# Editing a minibinder against PilT

The target is the twitching motility protein PilT from Cytophagales.

Target sequence: MTSMKGKVFIDTNVLIYLFSTDEPEKRIHCNKLLSSLEKDHVMVWSTQVVQEFYNTLTRKLGVSPLKLKSYFSYFGSFELVVNNMTTINTAIDIQINNQLTFWDSLIVSAAHQANCSTLLSEDLTHSQKIDTLTIQNPFELGY

Starting binder sequence: SMTEEEREELLKASKEDLKKAKKMLEEYERKLEEGDSEDTRKVIRRLKWIILVLQILIEVLEN

This is the structural model for those sequences.
Amino acid sequence: MTSMKGKVFIDTNVLIYLFSTDEPEKRIHCNKLLSSLEKDHVMVWSTQVVQEFYNTLTRKLGVSPLKLKSYFSYFGSFELVVNNMTTINTAIDIQINNQLTFWDSLIVSAAHQANCSTLLSEDLTHSQKIDTLTIQNPFELGY
Amino acid sequence: SMTEEEREELLKASKEDLKKAKKMLEEYERKLEEGDSEDTRKVIRRLKWIILVLQILIEVLEN
């Protein structure tokens, strides 16, 4: 009993890199990182991340909406945060106190709601701490 | 950026990997029916994640 499962919140762009044809080094890196984390972490996303993921895959990457819907049946390993008014109110406090955009603050709020220790995001400041949550850029982690 | 040859090679490899992963998932699902274990459930979860990623990647590469 020497390892404990932590929770890692996965921001939208980290998931999108798994499917990048333009940046194969980042695709390979994110695939390795998430495969390693899956072994001993709970991966978490939110309704916002699902919505952004769906939109990017269908509108920018050309994935069929019907096929993507069928692929969601395999997402059973992710913990889902359903954004509600509590999530939104906390995001507003985070935005005021940390000078983030509302949409980024909503990501942080969902990660707090799930009790994540880490938020993987390229767009937010690496190593920034907001309460007990540490933001980490996947491309500034050693491999 | 990816060349057309690199794209075709990745697509072929991804389809081969998807076939292997689906076959392995079927085998582990039968194993789970014979005797539930945490190790078997972990492998099934990992295979489902691998399959998901490959399915989406293949569609992106075919577009």

All structures and outcomes here come from computation, with nothing measured in a laboratory.

## 1. Leu52 and Val53

On the binder's second helix, Leu52 rests against target Tyr71, Tyr74 and Phe75, while Val53 grazes target Leu18 and Phe19. What comes of changing leucine 52 to tyrosine and valine 53 to isoleucine?

Prediction: The design ranks far below the starting sequence, which remains the incumbent, or best design so far. No reliable bound arrangement emerges. The added bulk may crowd the target's aromatic rings, though neither edit is tested alone.

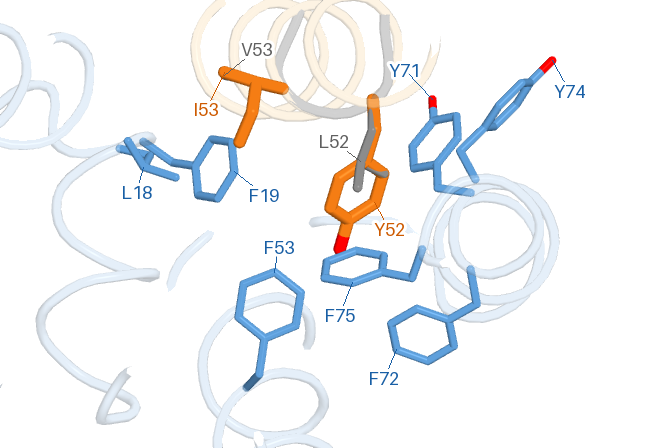
Leucine 52 to tyrosine and valine 53 to isoleucine, overlaid on the earlier pose, with old side chains gray, new ones orange and target residues, including Phe19, Tyr71 and Phe75, blue. The close-ups each come from a single predicted structure, whose polar contacts are dashed; the description keeps to bonds found in a majority of the models.

## 2. Ile51 and Glu59

Along the same binder helix, Ile51 brushes target Tyr74. Binder Glu59 lies against target Val63 and Lys67 and hydrogen-bonds to Tyr71 and the Ser64 backbone. What if we change isoleucine 51 to histidine and glutamate 59 to tryptophan?

Prediction: Computed affinity falls sharply, and the binder cannot be placed with confidence. A bulky tryptophan or a more polar histidine could be responsible.

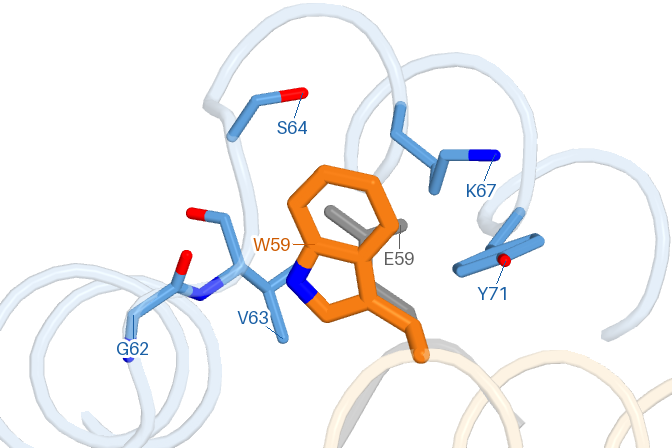
Glutamate 59 to tryptophan, near target Val63, Ser64, Lys67 and Tyr71.

## 3. Leu10

Leu10, on the binder's first helix, makes only glancing contact with target Arg27. Does changing leucine 10 to serine matter?

Prediction: The design scores below the incumbent. Ser10 has no lasting target contact, and binder Arg46 loses its salt bridge to target Glu38 while sitting near the similarly positive Lys39. Serine favors helices less than leucine does, so the effect may travel through the binder's fold.

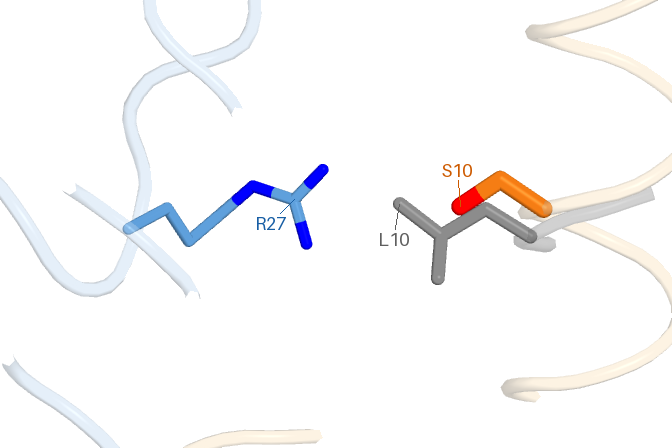
Leucine 10 to serine, beside target Arg27.

## 4. Ser1 and Gln55

Ser1, in the binder's opening loop, skims target Asp22, and Gln55, on its second helix, leans on target Tyr71. How does the design fare with serine 1 to histidine and glutamine 55 to isoleucine?

Prediction: It ranks about level with the incumbent, and neither edit is kept. Both new residues retain the old partners, and binder Asn63 adds a hydrogen bond to the backbone of target Leu61.

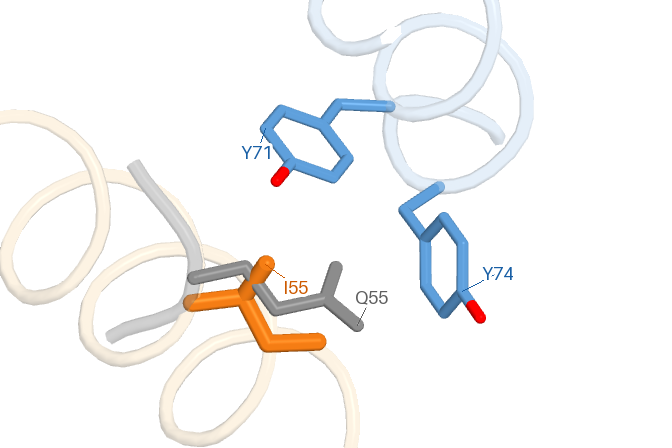
Glutamine 55 to isoleucine, with target Tyr71 and Tyr74.

## 5. Gln55

Binder Gln55 presents a polar side chain to target Tyr71. What follows from changing glutamine 55 to leucine?

Prediction: Modelled affinity rises, and this design becomes the incumbent. Leu55 reaches both Tyr71 and Tyr74 of the target, and binder Arg45 is no longer near the positive target Lys5. Leucine probably suits the nonpolar ring faces. Isoleucine brought no gain in its paired design, suggesting that shape matters alongside hydrophobicity.

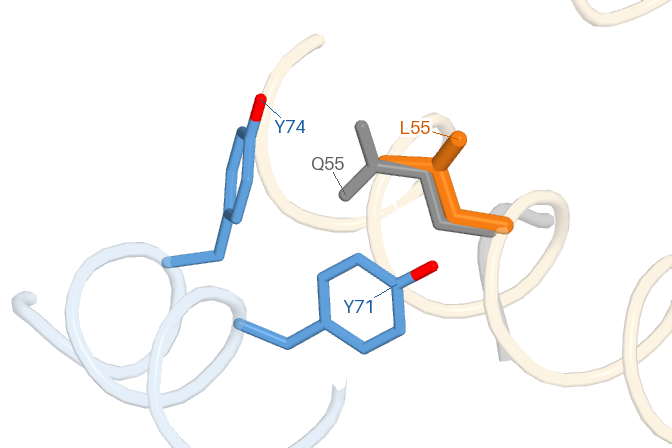
Glutamine 55 to leucine, with target Tyr71 and Tyr74.

## 6. Leu32

Leu32, on the binder's first helix, has no persistent contact with the target. What is the effect of leucine 32 to alanine?

Prediction: The edit is expected to be harmless, but it is not adopted. Ala32 also stays off the interface, which may be why the smaller side chain is tolerated.

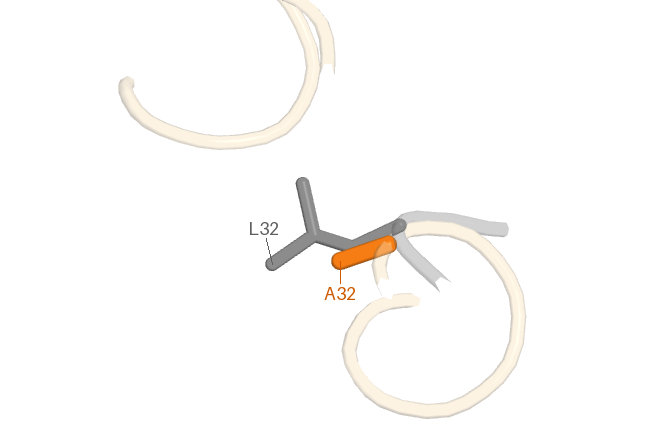
Leucine 32 to alanine, with no target residue near enough to show.

## 7. Glu59

Binder Glu59 touches target Val63 and Lys67 and forms hydrogen bonds with Ser64 and Tyr71. How does glutamate 59 to leucine compare?

Prediction: The ranking hardly moves, and glutamate stays. Leu59 lies against target Val63, Lys67 and Tyr71. Binder Ile56 trades target Tyr71 for Leu68, and binder Trp49 leaves target Phe75. Nonpolar contact may make up for the lost hydrogen bonds.

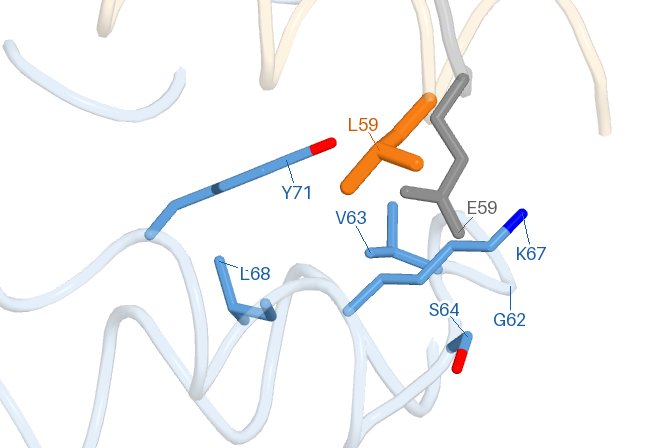
Glutamate 59 to leucine, among target Val63, Ser64, Lys67 and Tyr71.

## 8. Arg45

In the incumbent, Arg45 on the second helix sits against target Ser77. What does arginine 45 to tyrosine do?

Prediction: The design scores about even with the incumbent, which stands. Tyr45 still meets target Ser77, while binder Glu59 loses its hydrogen bond to target Tyr71. Position 45 does not appear to need a positive charge.

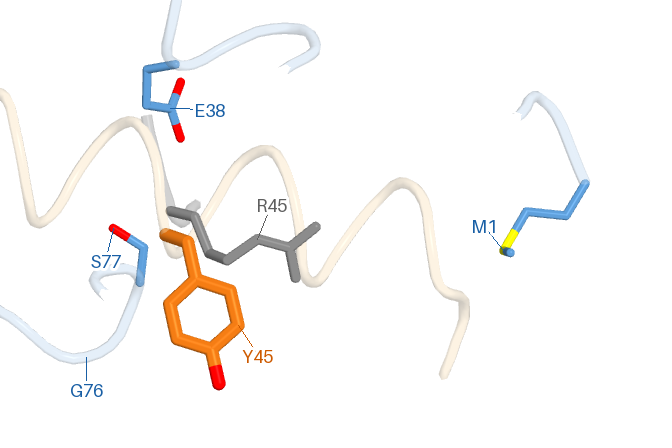
Arginine 45 to tyrosine, near target Glu38, Gly76 and Ser77.

## 9. Met2

Met2, in the binder's opening loop, rests on target Thr21. Where does methionine 2 to glutamine leave the design?

Prediction: It ranks lower and is set aside. Gln2 makes no stable target contact, and binder Leu61 now meets Thr21 instead. A polar amide may prefer water to the small surface that methionine covers.

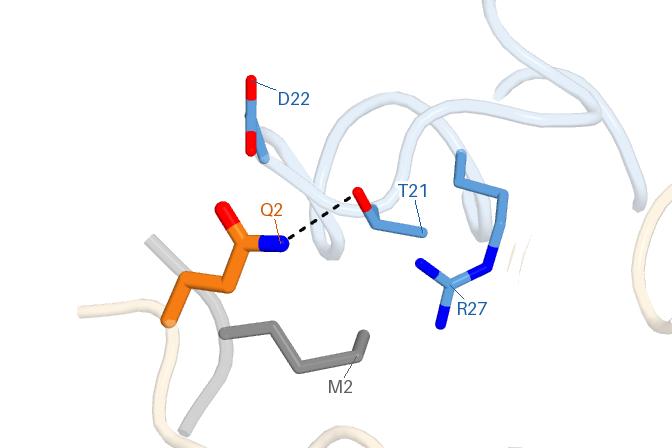
Methionine 2 to glutamine, with target Thr21, Asp22 and Arg27.

## 10. Met2 and Ile56

Binder Met2 touches target Thr21, while Ile56, on the second helix, nestles among target Phe19, Leu57 and Tyr71. What happens with methionine 2 to arginine and isoleucine 56 to valine?

Prediction: Computed affinity falls steeply. Arg2 gives up target Thr21 to binder Leu61, Val56 keeps isoleucine's partners, and binder Glu59 loses its hydrogen bond to target Tyr71. Removing methionine plausibly contributes, as in design 9, but valine's share is unknown.

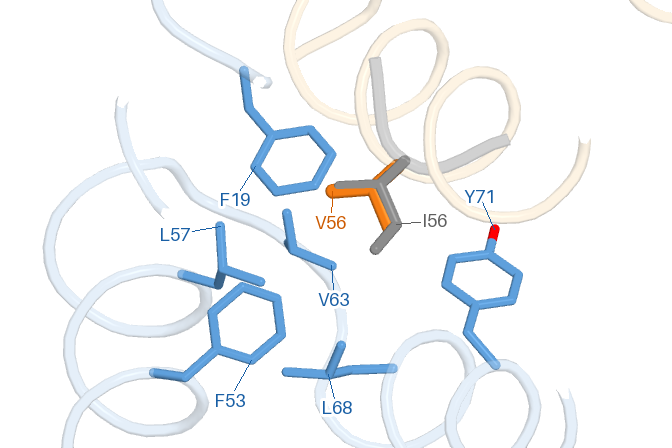
Isoleucine 56 to valine, among target Phe19, Leu57 and Tyr71.

## 11. Ile56

Binder Ile56 faces the hydrophobic cluster of target Phe19, Leu57 and Tyr71. How does that site respond to isoleucine 56 to methionine?

Prediction: The edit is modelled as very harmful. Met56 keeps those neighbors and adds target Phe53 and Leu68. However, binder Lys48 leaves target Tyr74, and binder Glu59 loses its hydrogen bonds to target Ser64 and Tyr71. The longer side chain may gain local contact at the expense of the helix's overall fit.

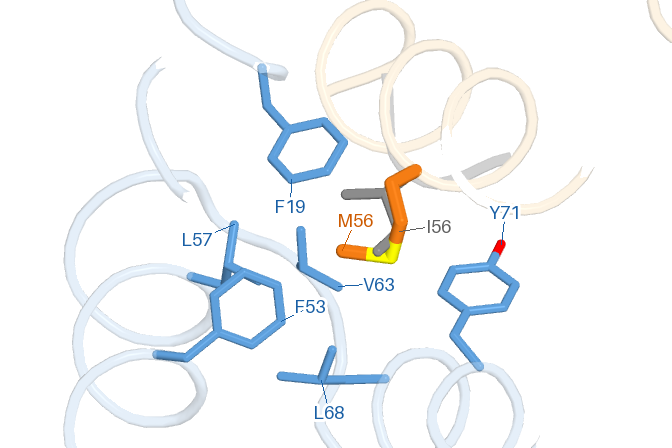
Isoleucine 56 to methionine, with target Phe19, Phe53, Leu57, Leu68 and Tyr71.

## 12. Leu52

Binder Leu52 meets the rings of target Tyr71, Tyr74 and Phe75. What results from leucine 52 to methionine?

Prediction: Expected affinity holds roughly steady, and leucine is retained. Met52 contacts target Tyr74 and Phe75 but not Tyr71. A flexible nonpolar chain of similar volume seems an adequate substitute.

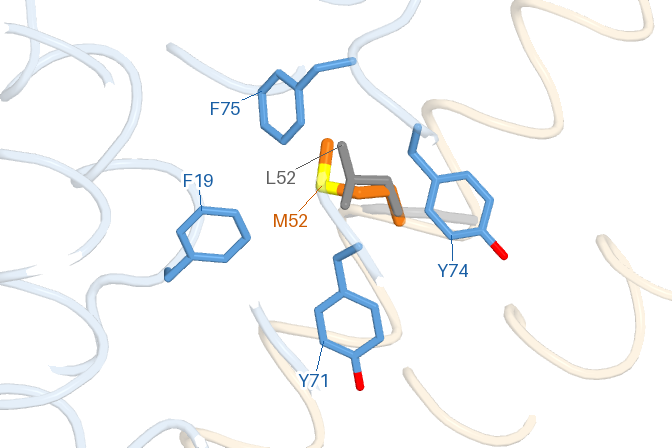
Leucine 52 to methionine, beside target Tyr71, Tyr74 and Phe75.

## 13. Glu62

Glu62 ends the binder's second helix and has no regular partner on the target. What about reversing its charge, from glutamate 62 to lysine?

Prediction: The design ranks alongside the incumbent without replacing it. Lys62 lies near the positive target Lys67, and binder Glu59 loses its hydrogen bonds to target Ser64 and Tyr71. These changes look unfavorable, so the contacts do not explain the even result.

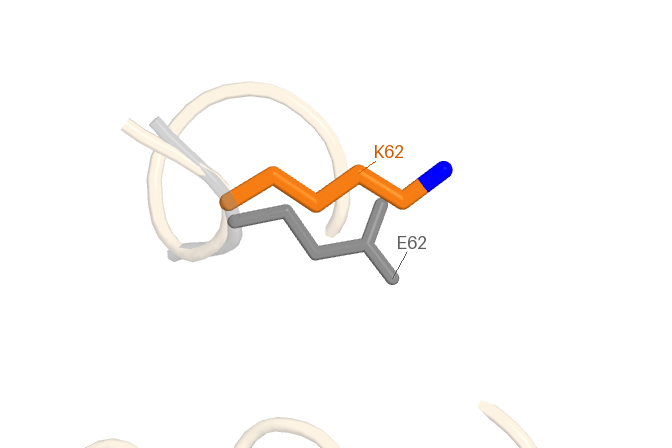
Glutamate 62 to lysine, with no target residue within drawing range.

## 14. Arg46 and Ile56

On the binder's second helix, Arg46 lies against target Lys39 despite their shared charge, and Ile56 contacts target Phe19, Leu57 and Tyr71. What do arginine 46 to lysine and isoleucine 56 to valine do together?

Prediction: The pair scores far below the incumbent. Lys46 remains near target Lys39 without resting on it, Val56 keeps the same neighbors, and binder Arg45 approaches the positive target Lys5. Valine also features in the large drop of design 10, which makes it a suspect, though neither design isolates it.

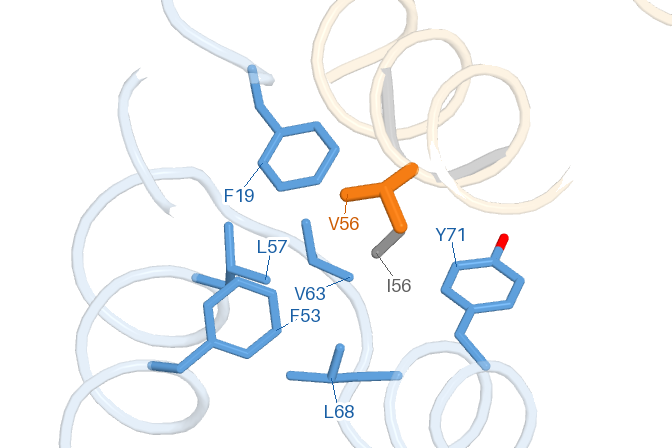
Isoleucine 56 to valine, facing target Phe19, Leu57 and Tyr71.

## 15. Asn63

The binder's terminal residue, Asn63, hydrogen-bonds to the backbone of target Leu61 and Gly62. Does asparagine 63 to serine alter the ranking?

Prediction: The edit is computed to be harmless, and the incumbent is unchanged. Ser63 keeps the bond to target Leu61 and touches Gly62, while binder Glu59 loses its bond to target Tyr71. A smaller polar residue apparently suffices here.

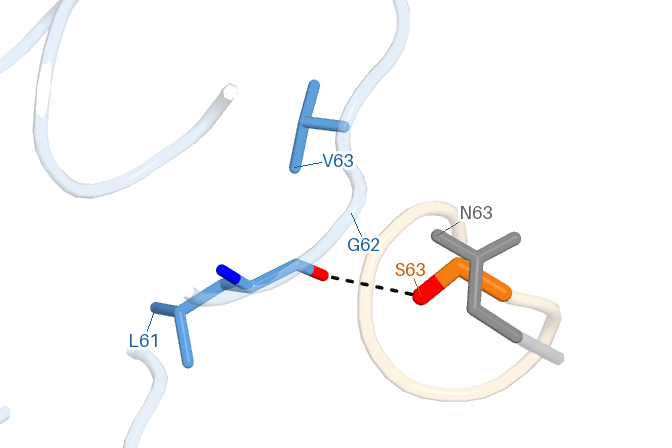
Asparagine 63 to serine, next to target Leu61, Gly62 and Val63.

## 16. Lys48 and Ile56

Lys48, on the binder's second helix, lies along target Tyr74, while binder Ile56 meets target Phe19, Leu57 and Tyr71. What comes of lysine 48 to glutamine with isoleucine 56 to alanine?

Prediction: The design ranks higher and becomes the incumbent, carrying both edits along with Leu55. The binder shifts on the target, with Gln48 still on target Tyr74 and Ala56 now against target Leu18 and Phe19.

Binder Arg45 gains contact with target Gly76 and a backbone hydrogen bond to Ser77. Binder Trp49 leaves target Leu18 and Phe75 and hydrogen-bonds to Ser35, while binder Met2 releases target Thr21. Alanine may be small enough to permit a seating that valine, isoleucine and methionine do not, but the gain belongs to the pair of edits.

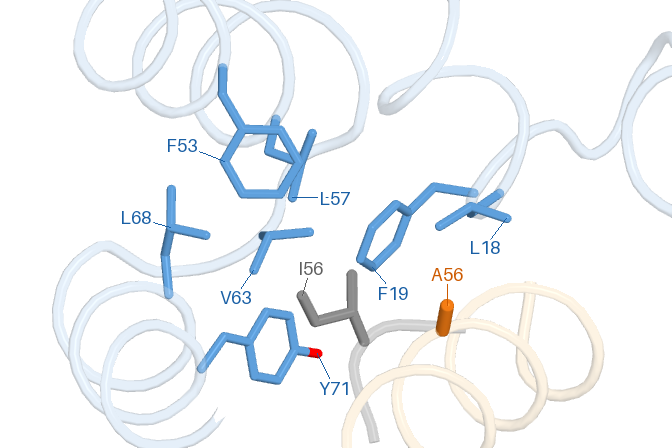
Isoleucine 56 to alanine, with target Leu18, Phe19, Leu57 and Tyr71.

## 17. Lys19 and Gly35

Neither Lys19, on the binder's first helix, nor Gly35, in its connecting loop, consistently touches the target. How do lysine 19 to alanine and glycine 35 to asparagine fare?

Prediction: Modelled affinity is about the same, and the edits are not carried forward. Both new residues remain outside the interface, which probably explains the lack of effect.

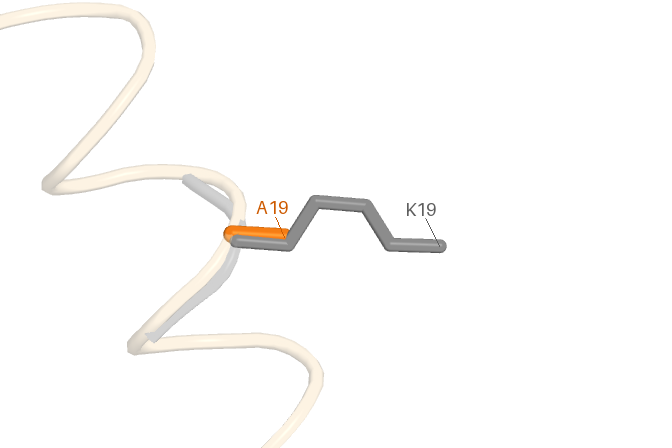
Lysine 19 to alanine, with no target residue close enough to appear.

## 18. Trp49 and Leu55

On the binder's second helix, Trp49 sits among target Leu34, Ser35, Glu38, Met43 and Phe78, hydrogen-bonding to Ser35. Binder Leu55 spans target Tyr71 and Tyr74. What if we change tryptophan 49 to serine and leucine 55 to valine?

Prediction: The design ranks far lower, with no dependable pose from which to read contacts. Serine probably leaves the tryptophan's site unfilled, and valine may fall short of the tyrosines. Their effects cannot be separated.

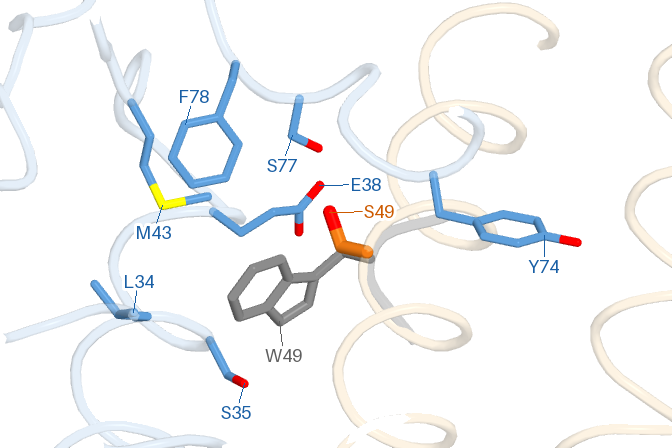
Tryptophan 49 to serine, overlaid on the earlier pose, with target Leu34, Ser35, Glu38, Met43 and Phe78.

## 19. Leu25 and Leu55

Leu25 reaches from the binder's first helix to target Tyr74, and binder Leu55 contacts target Tyr71 and Tyr74. What follows from leucine 25 to isoleucine and leucine 55 to aspartate?

Prediction: Together the edits are expected to be very harmful, and the binder's placement becomes uncertain. Burying a short, charged aspartate against aromatic rings is a likely cost, although the edit at position 25 may contribute.

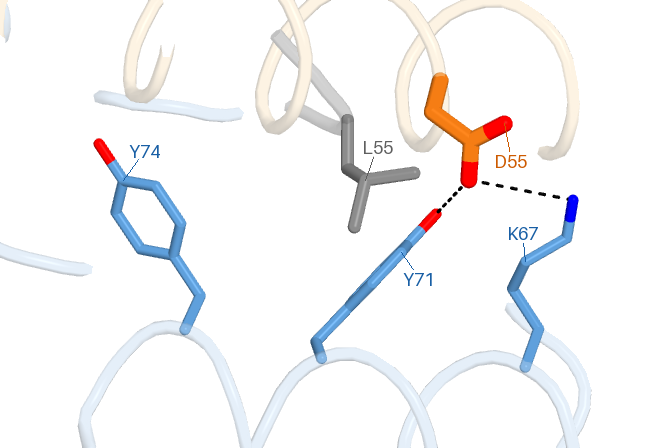
Leucine 55 to aspartate, near target Lys67, Tyr71 and Tyr74.

## The resulting binder

Design 16 is the best overall and ranks far above the start. It combines lysine 48 to glutamine, glutamine 55 to leucine and isoleucine 56 to alanine, and its interface is predicted with confidence.

Final sequence: SMTEEEREELLKASKEDLKKAKKMLEEYERKLEEGDSEDTRKVIRRLQWIILVLLALIEVLEN

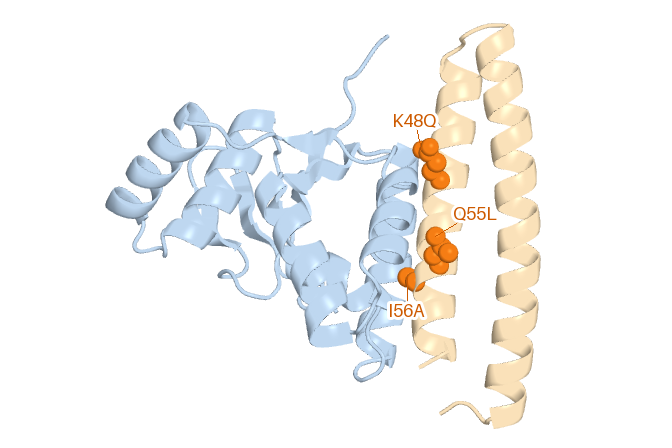
The whole final complex, with the target pale blue, the binder pale orange and side chains that differ from the start as orange spheres.

## What PilT wants from a binder

The predictions favor an interface carried by the binder's second helix. Its large aromatic Trp49 lies against target Leu34, Met43 and Phe78. Medium-sized nonpolar side chains cover the target's rings, with Leu52 on Phe75 and Leu55 on Tyr71 and Tyr74. Leucine at 55 has the clearest support, being helpful as a lone edit. Binder Leu25, Gln48 and Ile51 also gather around target Tyr74.

At binder position 56, the favored choice is a small alanine, accompanied by glutamine at 48. Ala56 and binder Val60 both meet target Phe19.

Polar contacts border this core. Binder Arg46 and Glu59 form salt bridges with target Glu38 and Lys67, respectively, and binder Arg45 makes a backbone hydrogen bond to target Ser77. Positions 45, 59, 62 and 63 tolerate the single edits tried, at least before the pose shifts.

The predictions argue against methionine at 56 and serine at 10, and against glutamine at 2 in the earlier pose. Paired edits add less certain warnings against valine at 56, bulky aromatics at 52 or 59, a small residue at 49 and a negative charge at 55. Overall, they favor side chains that let the whole helix sit well over those that merely touch more of the target.